User: The target is a DUF1499 domain-containing protein from Halomonadaceae.

Target sequence: MITNPLTSKRPQTLGVHQGKLASCPSVPNSVCSQAEDTAHYIEPLDPGWRTKKELMRRLKSALTACEEAEIITATDDYLHAECHSSLGFVDDLELLWSEEEGVCHVRSASRLGVTDLGKNRARVEKLRMLLEGWGFCE

Starting nanobody, numbered sequentially: QVQLQESGGGLVQPGGSLRLSCIASGRSLSNSLLGWFRQVPGKERTFVSGIRWSNGRTYYVNSVKGRFTISRDRAKNTVYLQMNSLKPEDTAVYYCAALFYSEEPLYWGQGTQVTVSS

Folding the sequences together gives this model.
């Protein structure tokens, strides 16, 4: 597969800024649970009957079980993973726990391209299914 | 520490209704999930329904969707479970439970018996 060196650079948007994850770009290559527009919006991840500690542990475990994701940063409240596609593109998945709202916010965004063909939304929905006890990481 | 006190259990015919109440006292509920579990003798407690205190989002196990409704009264620190269209399979001891997101363990009430029998 083709590897594009430009997709290997970590964007400056990564991390927590003023208590939030970065906004989504205007193109359809990302989903954000903190977005105000419907095109980029995705529901935050619901802990259910889990504490923050158990939720974050389970999400980290689910991501490390997947061949396409590598954990880059993990703290008590924040996680960043790089997700590599078969075409050499890199997507960034970020998770941020919100104590005030009792949910885990998520941003899944491609580094390059004007469309992700629904890949980022599908990735987040797969994590949601794994939290609910359905689905497998292949 | 939080104290949970249930009430409202009893004996009812199939198709009937009951309303369970759980009063929580001793601390703020702002960062919590309150709800109900049930237990049949010899089996583990299983989730029934829950409500996120801060925004009122509700959760239900599939077997009770459309029949049970959970609600909260923030002024009274009380959560309710309205149980309609009751079936013999709903017979159990119902426990109020509270989970605080950044803490462990879950807190439990003492339970209230619900019996659905013809």
């Amino acid at each position: 597969m083709i590897t594009n060196p430009l997709t290997s650079k970590r964007p400056q948007t990564l991390g927590v800024h003023q208590g939030k994850l970065a906004s989504c770009p205007s193109v359809p290559n990302s989903v954000c649970s903190q977005a105000e527009d419907t095109a980029h919006y995705i529901e935050p991840l619901d802990p259910g009957w889990r504490t923050k500690k158990e939720l974050m542990r389970r999400l980290k475990s689910a991501l490390t079980a997947c061949e396409e994701a590598e954990i880059i940063t993990a703290t008590d409240d924040y996680l960043h993973a790089e997700c590599h596609s078969s075409l050499g593109f890199v997507d960034d998945l970020e998770l941020l726990w919100s104590e005030e709202e009792g949910v885990c916010h998520v941003r899944s965004a491609s580094r390059l391209g004007v469309t992700d063909l629904g890949k980022n939304r599908a990735r987040v929905e797969k994590l949601r299914m794994l939290l609910e006890g359905w689905g497998f990481c292949e | 520490q939080v104290q949970l006190q249930e009430s409202g259990g009893g004996l009812v015919q199939p198709g009937g209704s009951l309303r369970l109440s759980c009063i929580a006292s001793g601390r703020s509920l702002s960062n919590s999930l309150l709800g109900w579990f049930r237990q049949v003798p010899g089996k583990e407690r299983t989730f029934v329904s829950g409500i996120r205190w801060s925004n009122g989002r509700t959760y239900y196990v599939n077997s009770v969707k459309g029949r049970f409704t959970i609600s909260r009264d923030r002024a009274k620190n009380t959560v309710y479970l309205q149980m309609n269209s009751l079936k013999p399979e709903d017979t159990a001891v119902y426990y109020c439970a509270a989970l605080f997101y950044s803490e462990e363990p879950l807190y439990w009430g003492q339970g209230t018996q619900v019996t659905v029998s013809s």

Reply: Every structure here is a computed model, and every statement about binding is a prediction drawn from such models, not a measurement.

User: What does serine in place of Leu99, in the binder's CDR3, do?

Reply: It is predicted to impair binding. Leucine rests against the target's Trp49 and Arg50, whereas the serine variant cannot be placed reliably on the target. A small polar side chain probably cannot supply the same nonpolar surface. The starting design remains the parent, the design on which the next replacement is made.

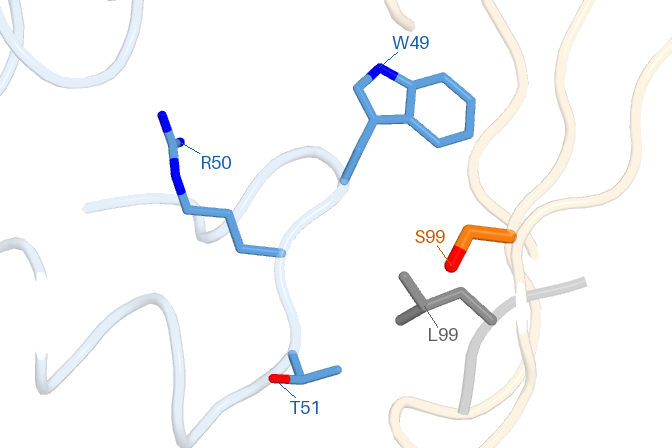
Serine in place of Leu99, with the old side chain in gray, the new one in orange and the target's Trp49, Arg50 and Thr51 in blue. In every panel, a dashed line is a polar contact in that particular model; the discussion ignores those that don't recur across predictions.

User: And asparagine in place of Leu33, in CDR1?

Reply: Predicted affinity rises. Leucine only leans on the target's Trp49; asparagine keeps that contact and adds a hydrogen bond to the backbone of the target's Gly48. Its amide seems to suit a spot where a polar backbone runs beside an aromatic ring. This variant becomes the parent.

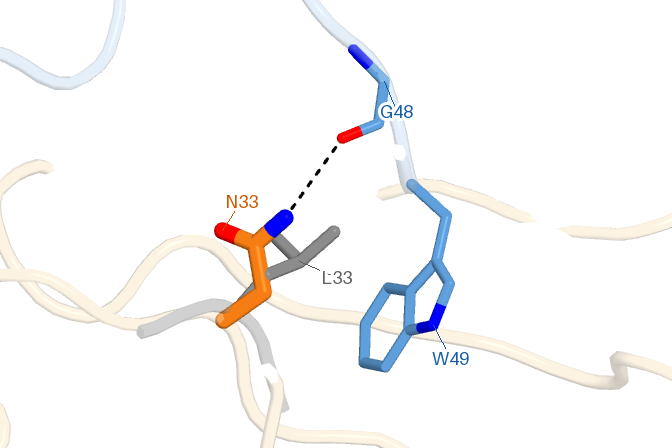
Asparagine in place of Leu33, with the target's Gly48 and Trp49.

User: What about arginine in place of Tyr101, in CDR3?

Reply: Predicted affinity falls sharply. Tyrosine lies against the target's Trp97 and Gly102, while its backbone hydrogen-bonds to that of the target's Lys52. With arginine, no trustworthy arrangement of the complex emerges. A flexible, charged chain is presumably a poor substitute for a flat ring here, and the parent keeps tyrosine.

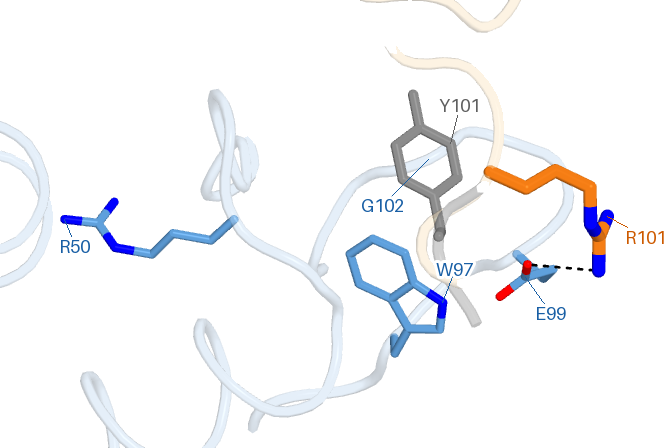
Arginine in place of Tyr101, with the target's Arg50, Trp97, Glu99 and Gly102.

User: Next door, how does leucine in place of Phe100 fare?

Reply: This step is predicted to impair binding, so it is dropped. Phenylalanine only grazes the target's Thr51, yet the leucine variant's position on the target is uncertain. So faint a contact does not explain the loss; the ring may instead support the shape of CDR3.

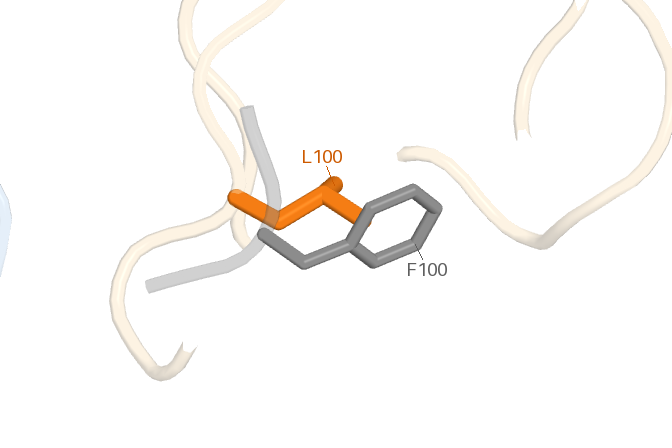
Leucine in place of Phe100, with no target residue near enough to be drawn.

User: And threonine in place of Phe100?

Reply: The predicted loss of affinity is large, and again the complex cannot be modeled with confidence. Threonine is smaller and more polar than leucine, which fits the idea that the loop needs hydrophobic bulk here, though that is an inference. Phe100 stays.

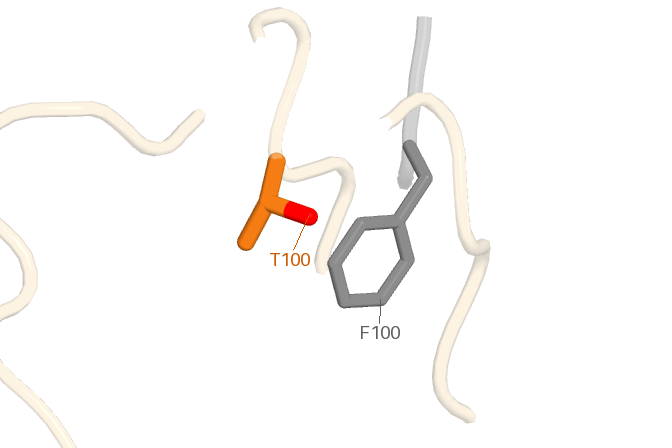
Threonine in place of Phe100, with no target residue in range to be drawn.

User: What happens with phenylalanine in place of Tyr101?

Reply: Predicted affinity is essentially unchanged. Phenylalanine preserves the backbone hydrogen bond to the target's Lys52 and the contacts with Trp97 and Gly102, and also reaches Pro47. Tyrosine's hydroxyl therefore looks dispensable, but removing it brings no advantage, and the parent is retained.

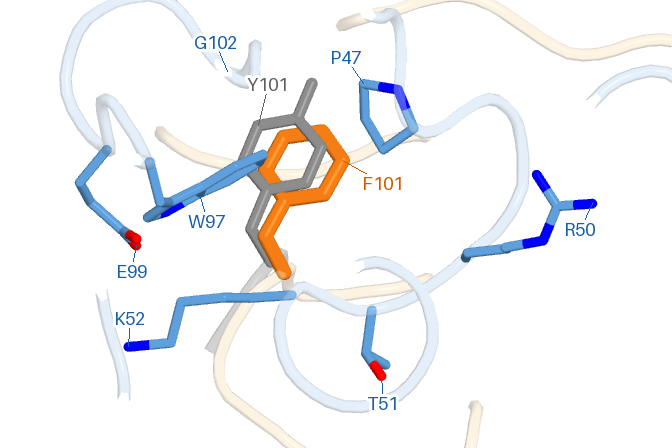
Phenylalanine in place of Tyr101, with target residues including Pro47, Lys52, Trp97 and Gly102.

User: Further along CDR3, what does glycine in place of Glu104 do?

Reply: It leaves predicted binding about where it was. Glutamate hydrogen-bonds to the target's Thr51, which glycine merely brushes, and the binder's Leu99 loses its contact with that threonine too. These interactions seem to add little overall, perhaps because water can serve the polar groups equally well. The parent keeps Glu104.

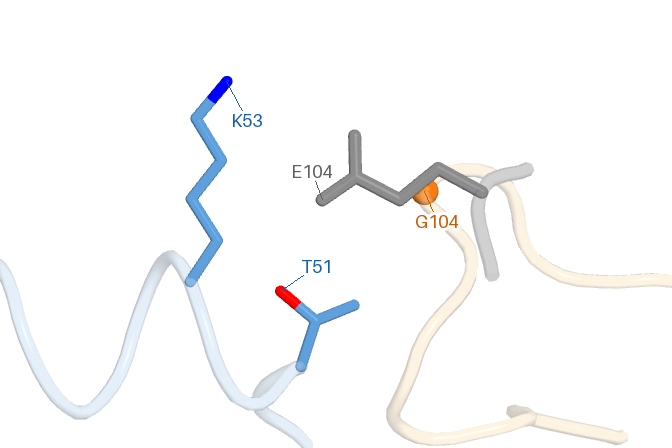
Glycine in place of Glu104, with the target's Thr51 and Lys53.

User: How about proline in place of Leu106, near the end of CDR3?

Reply: This replacement is predicted to improve binding greatly. Leucine touches the target's Trp49; proline has no lasting contact with the target, but the binder's Ala97 now meets that tryptophan. Proline restricts the backbone and takes up less room, so it may steady the loop or let Trp49 settle closer. This is the new parent.

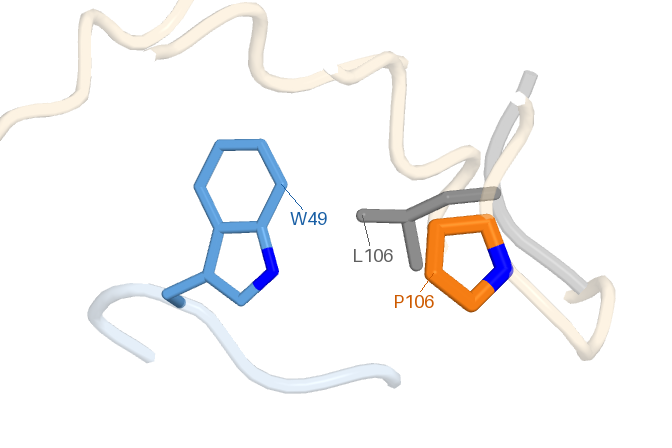
Proline in place of Leu106, with the target's Trp49.

User: On this parent, what does arginine in place of Tyr101 give?

Reply: A steep fall in predicted affinity. The tyrosine now touches the target's Glu99 as well as Trp97 and Gly102, and keeps its backbone bond to Lys52. Although that glutamate could in principle pair with arginine, the variant finds no dependable binding position and is set aside.

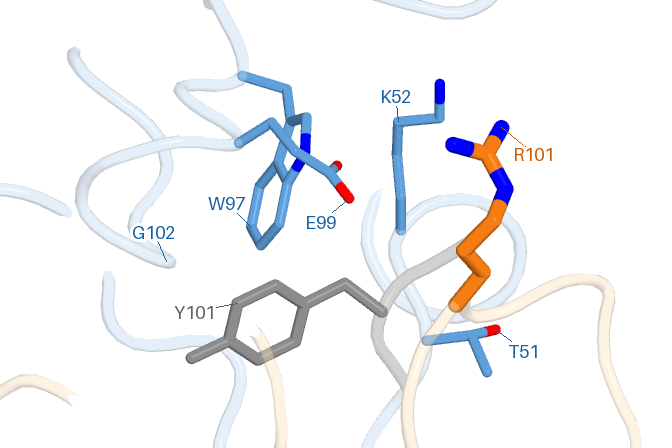
Arginine in place of Tyr101, laid onto the earlier design's pose, with target residues including Lys52, Trp97, Glu99 and Gly102.

User: In CDR1, what about serine in place of Asn31?

Reply: The prediction shows no real change in binding. Both of these small polar side chains only skim the target's Glu99, so little is gained or lost. The parent stays as it is.

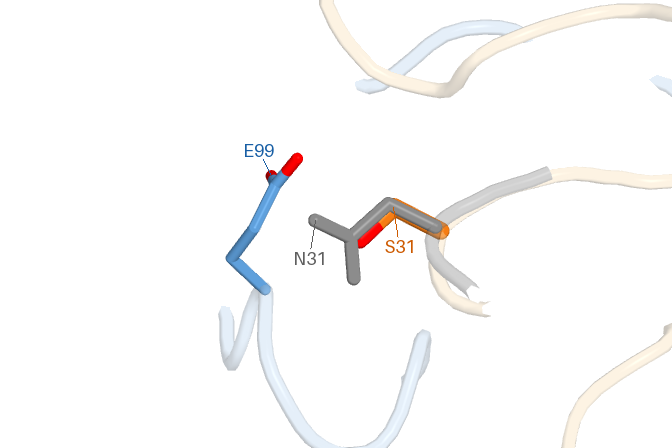
Serine in place of Asn31, with the target's Glu99.

User: And lysine in place of Arg52, in the binder's CDR2?

Reply: Predicted affinity rises markedly. Like arginine, lysine forms a salt bridge with the target's Asp46 and a hydrogen bond to the backbone of its Gly102, though it no longer presses against that glycine. The contacts alone do not account for the gain; possibly the compact amino group fits between these partners more easily than a broad guanidinium. The lysine is carried forward in the parent.

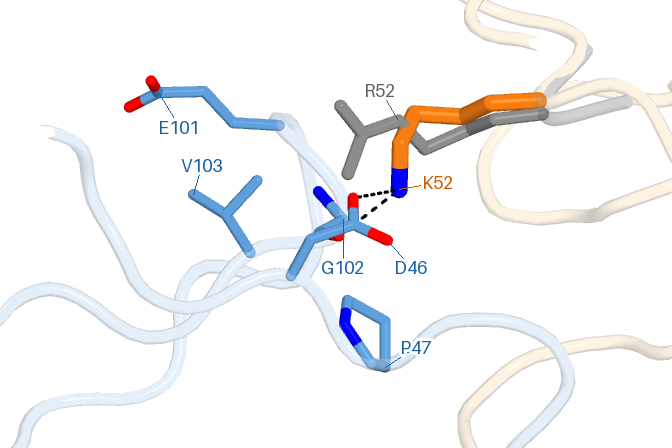
Lysine in place of the binder's Arg52, with target residues including Asp46, Pro47 and Gly102.

User: With that lysine present, how does arginine in place of Tyr101 do?

Reply: It is again predicted to impair binding severely. Tyrosine still rests on the target's Trp97 and Gly102 and bonds to its Lys52 backbone, while the arginine complex is too uncertain to interpret. Gains elsewhere do not appear to compensate for the ring, so tyrosine remains.

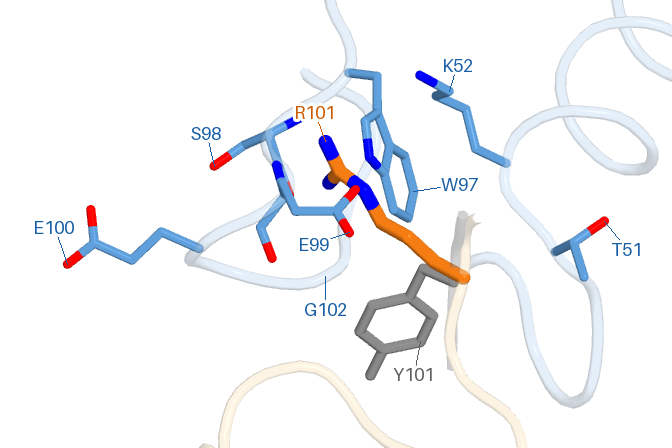
Arginine in place of Tyr101, overlaid on the earlier design's pose, with target residues including Lys52, Trp97, Glu99 and Gly102.

User: What comes of tyrosine in place of Asn31?

Reply: Predicted affinity holds about level. Asparagine touches the target's Glu99 in this parent, and the larger tyrosine extends to Glu100 too. With serine also neutral, the position seems tolerant of size, and extra contact with this acidic loop earns nothing evident. Asn31 is kept.

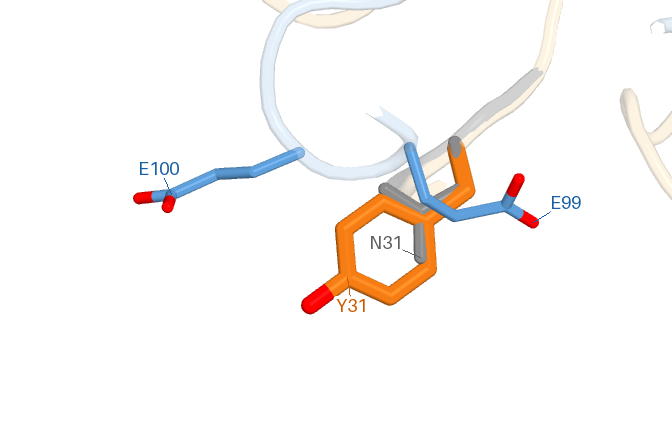
Tyrosine in place of Asn31, with the target's Glu99 and Glu100.

User: What about alanine in place of Leu99?

Reply: Predicted affinity drops a long way. Leucine spans the target's Trp49, Arg50 and Thr51, but alanine just grazes Trp49. Elsewhere, the target's Glu99 gains contact with the binder's Tyr101 and loses it with Asn31. Since both nonpolar alanine and polar serine fall short, leucine's bulk probably matters. The parent is unchanged.

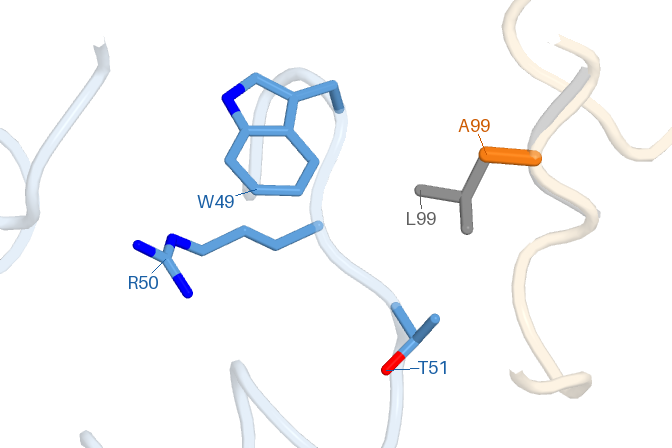
Alanine in place of Leu99, with the target's Trp49, Arg50 and Thr51.

User: In CDR2, what does threonine in place of Tyr59 do?

Reply: It is predicted to impair binding. Tyrosine hydrogen-bonds to the target's Asp46 and lies against both Asp46 and Gly48. Threonine also has a hydroxyl but is apparently too short, making no consistent contact. The binder's Tyr101 picks up the target's Pro47, which does not offset the loss, and Tyr59 stays.

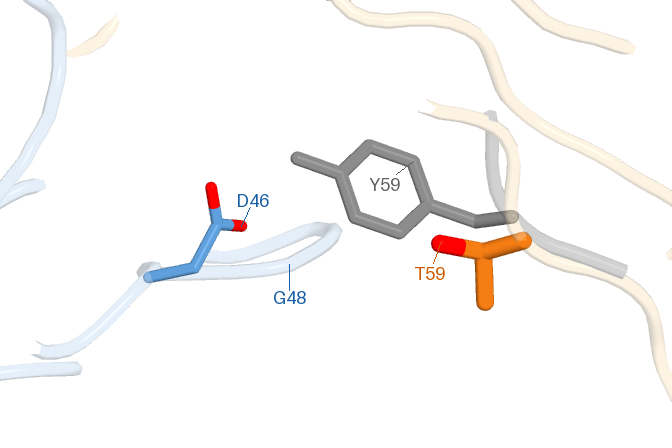
Threonine in place of Tyr59, with the target's Asp46 and Gly48.

User: How does phenylalanine in place of Tyr101 fare on the current parent?

Reply: Once more, predicted binding is much the same. The ring still meets the target's Trp97 and Gly102, the backbone bond to its Lys52 persists, and a contact with its Glu99 appears. Either aromatic seems to serve, and the parent retains tyrosine.

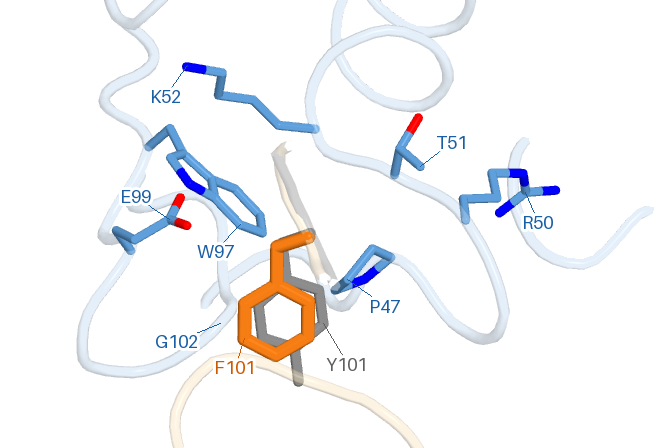
Phenylalanine in place of Tyr101, with target residues including Lys52, Trp97, Glu99 and Gly102.

User: And valine in place of Tyr101?

Reply: Predicted affinity falls heavily, and the variant is not kept. Where tyrosine covers the target's Trp97 and Gly102, valine gives no reliable model of the complex. Being hydrophobic is apparently insufficient; a short, branched side chain probably cannot reach across the same surface.

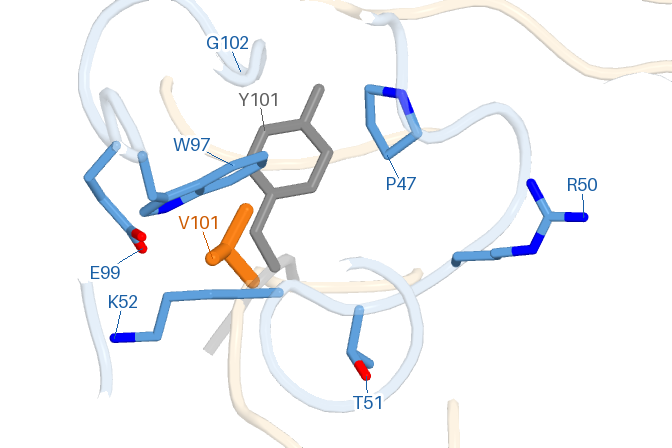
Valine in place of Tyr101, laid onto the earlier design's pose, with target residues including Pro47, Lys52, Trp97 and Gly102.

User: What about glutamine in place of Tyr101?

Reply: This step is predicted to impair binding greatly, leaving the binder's placement in doubt. Glutamine is longer than valine and uncharged, unlike arginine, yet fares poorly too. All of them could in principle form the backbone bond to the target's Lys52, so the likeliest common shortcoming is the missing aromatic ring against Trp97 and Gly102. The parent stands.

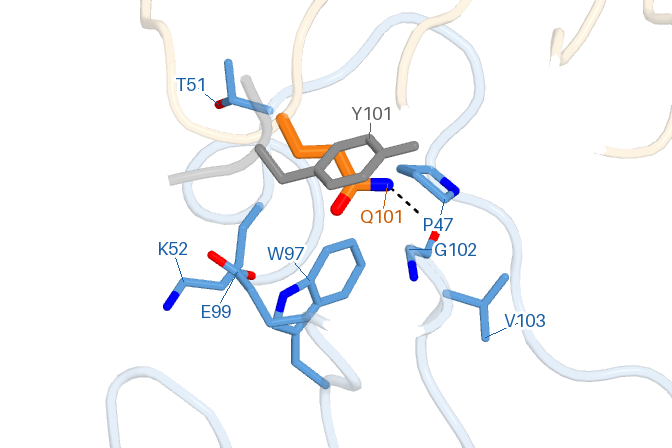
Glutamine in place of Tyr101, with target residues including Pro47, Lys52, Trp97 and Gly102.

User: Which design comes out best overall?

Reply: The one with asparagine in place of Leu33, lysine in place of Arg52 and proline in place of Leu106. Its predicted affinity is far above the starting design's, and its interface is modeled with confidence.

Final sequence: QVQLQESGGGLVQPGGSLRLSCIASGRSLSNSNLGWFRQVPGKERTFVSGIKWSNGRTYYVNSVKGRFTISRDRAKNTVYLQMNSLKPEDTAVYYCAALFYSEEPPYWGQGTQVTVSS

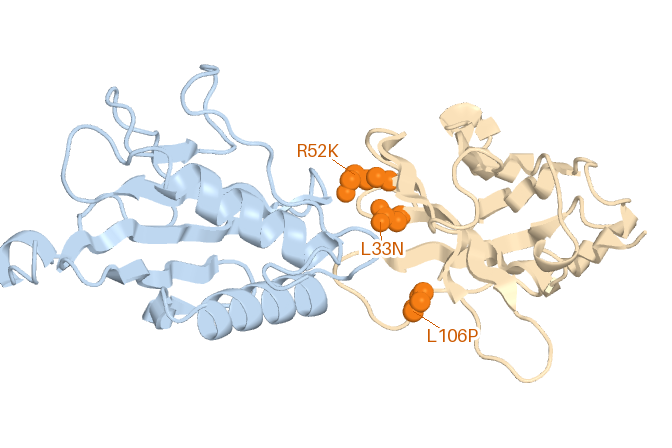
The whole final complex, with the target in pale blue, the binder in pale orange and the side chains that differ from the start as orange spheres.

User: So what does this target want from a binder?

Reply: The predictions favor enclosing the target's Trp49, here with the binder's Asn33, Ala97, Leu99 and framework residues Phe37 and Phe47. Position 99 calls for nonpolar bulk, 33 for an amide that also bonds to the target's Gly48 backbone, and 106 does much better with proline than leucine.

Around the target's Asp46, they favor lysine over arginine at binder position 52 and tyrosine's long reach at 59. The binder's Arg57 forms salt bridges with the target's Glu43 and Asp46, though it is untested by replacement.

Binder position 101 needs an aromatic ring, tyrosine or phenylalanine, against the target's Trp97 and Gly102, and phenylalanine is preferred at 100 despite little direct contact. Positions 31 and 104 appear forgiving. The predictions argue against shrinking the binder's Leu99 or Tyr59, and against giving up the ring at 100 or 101.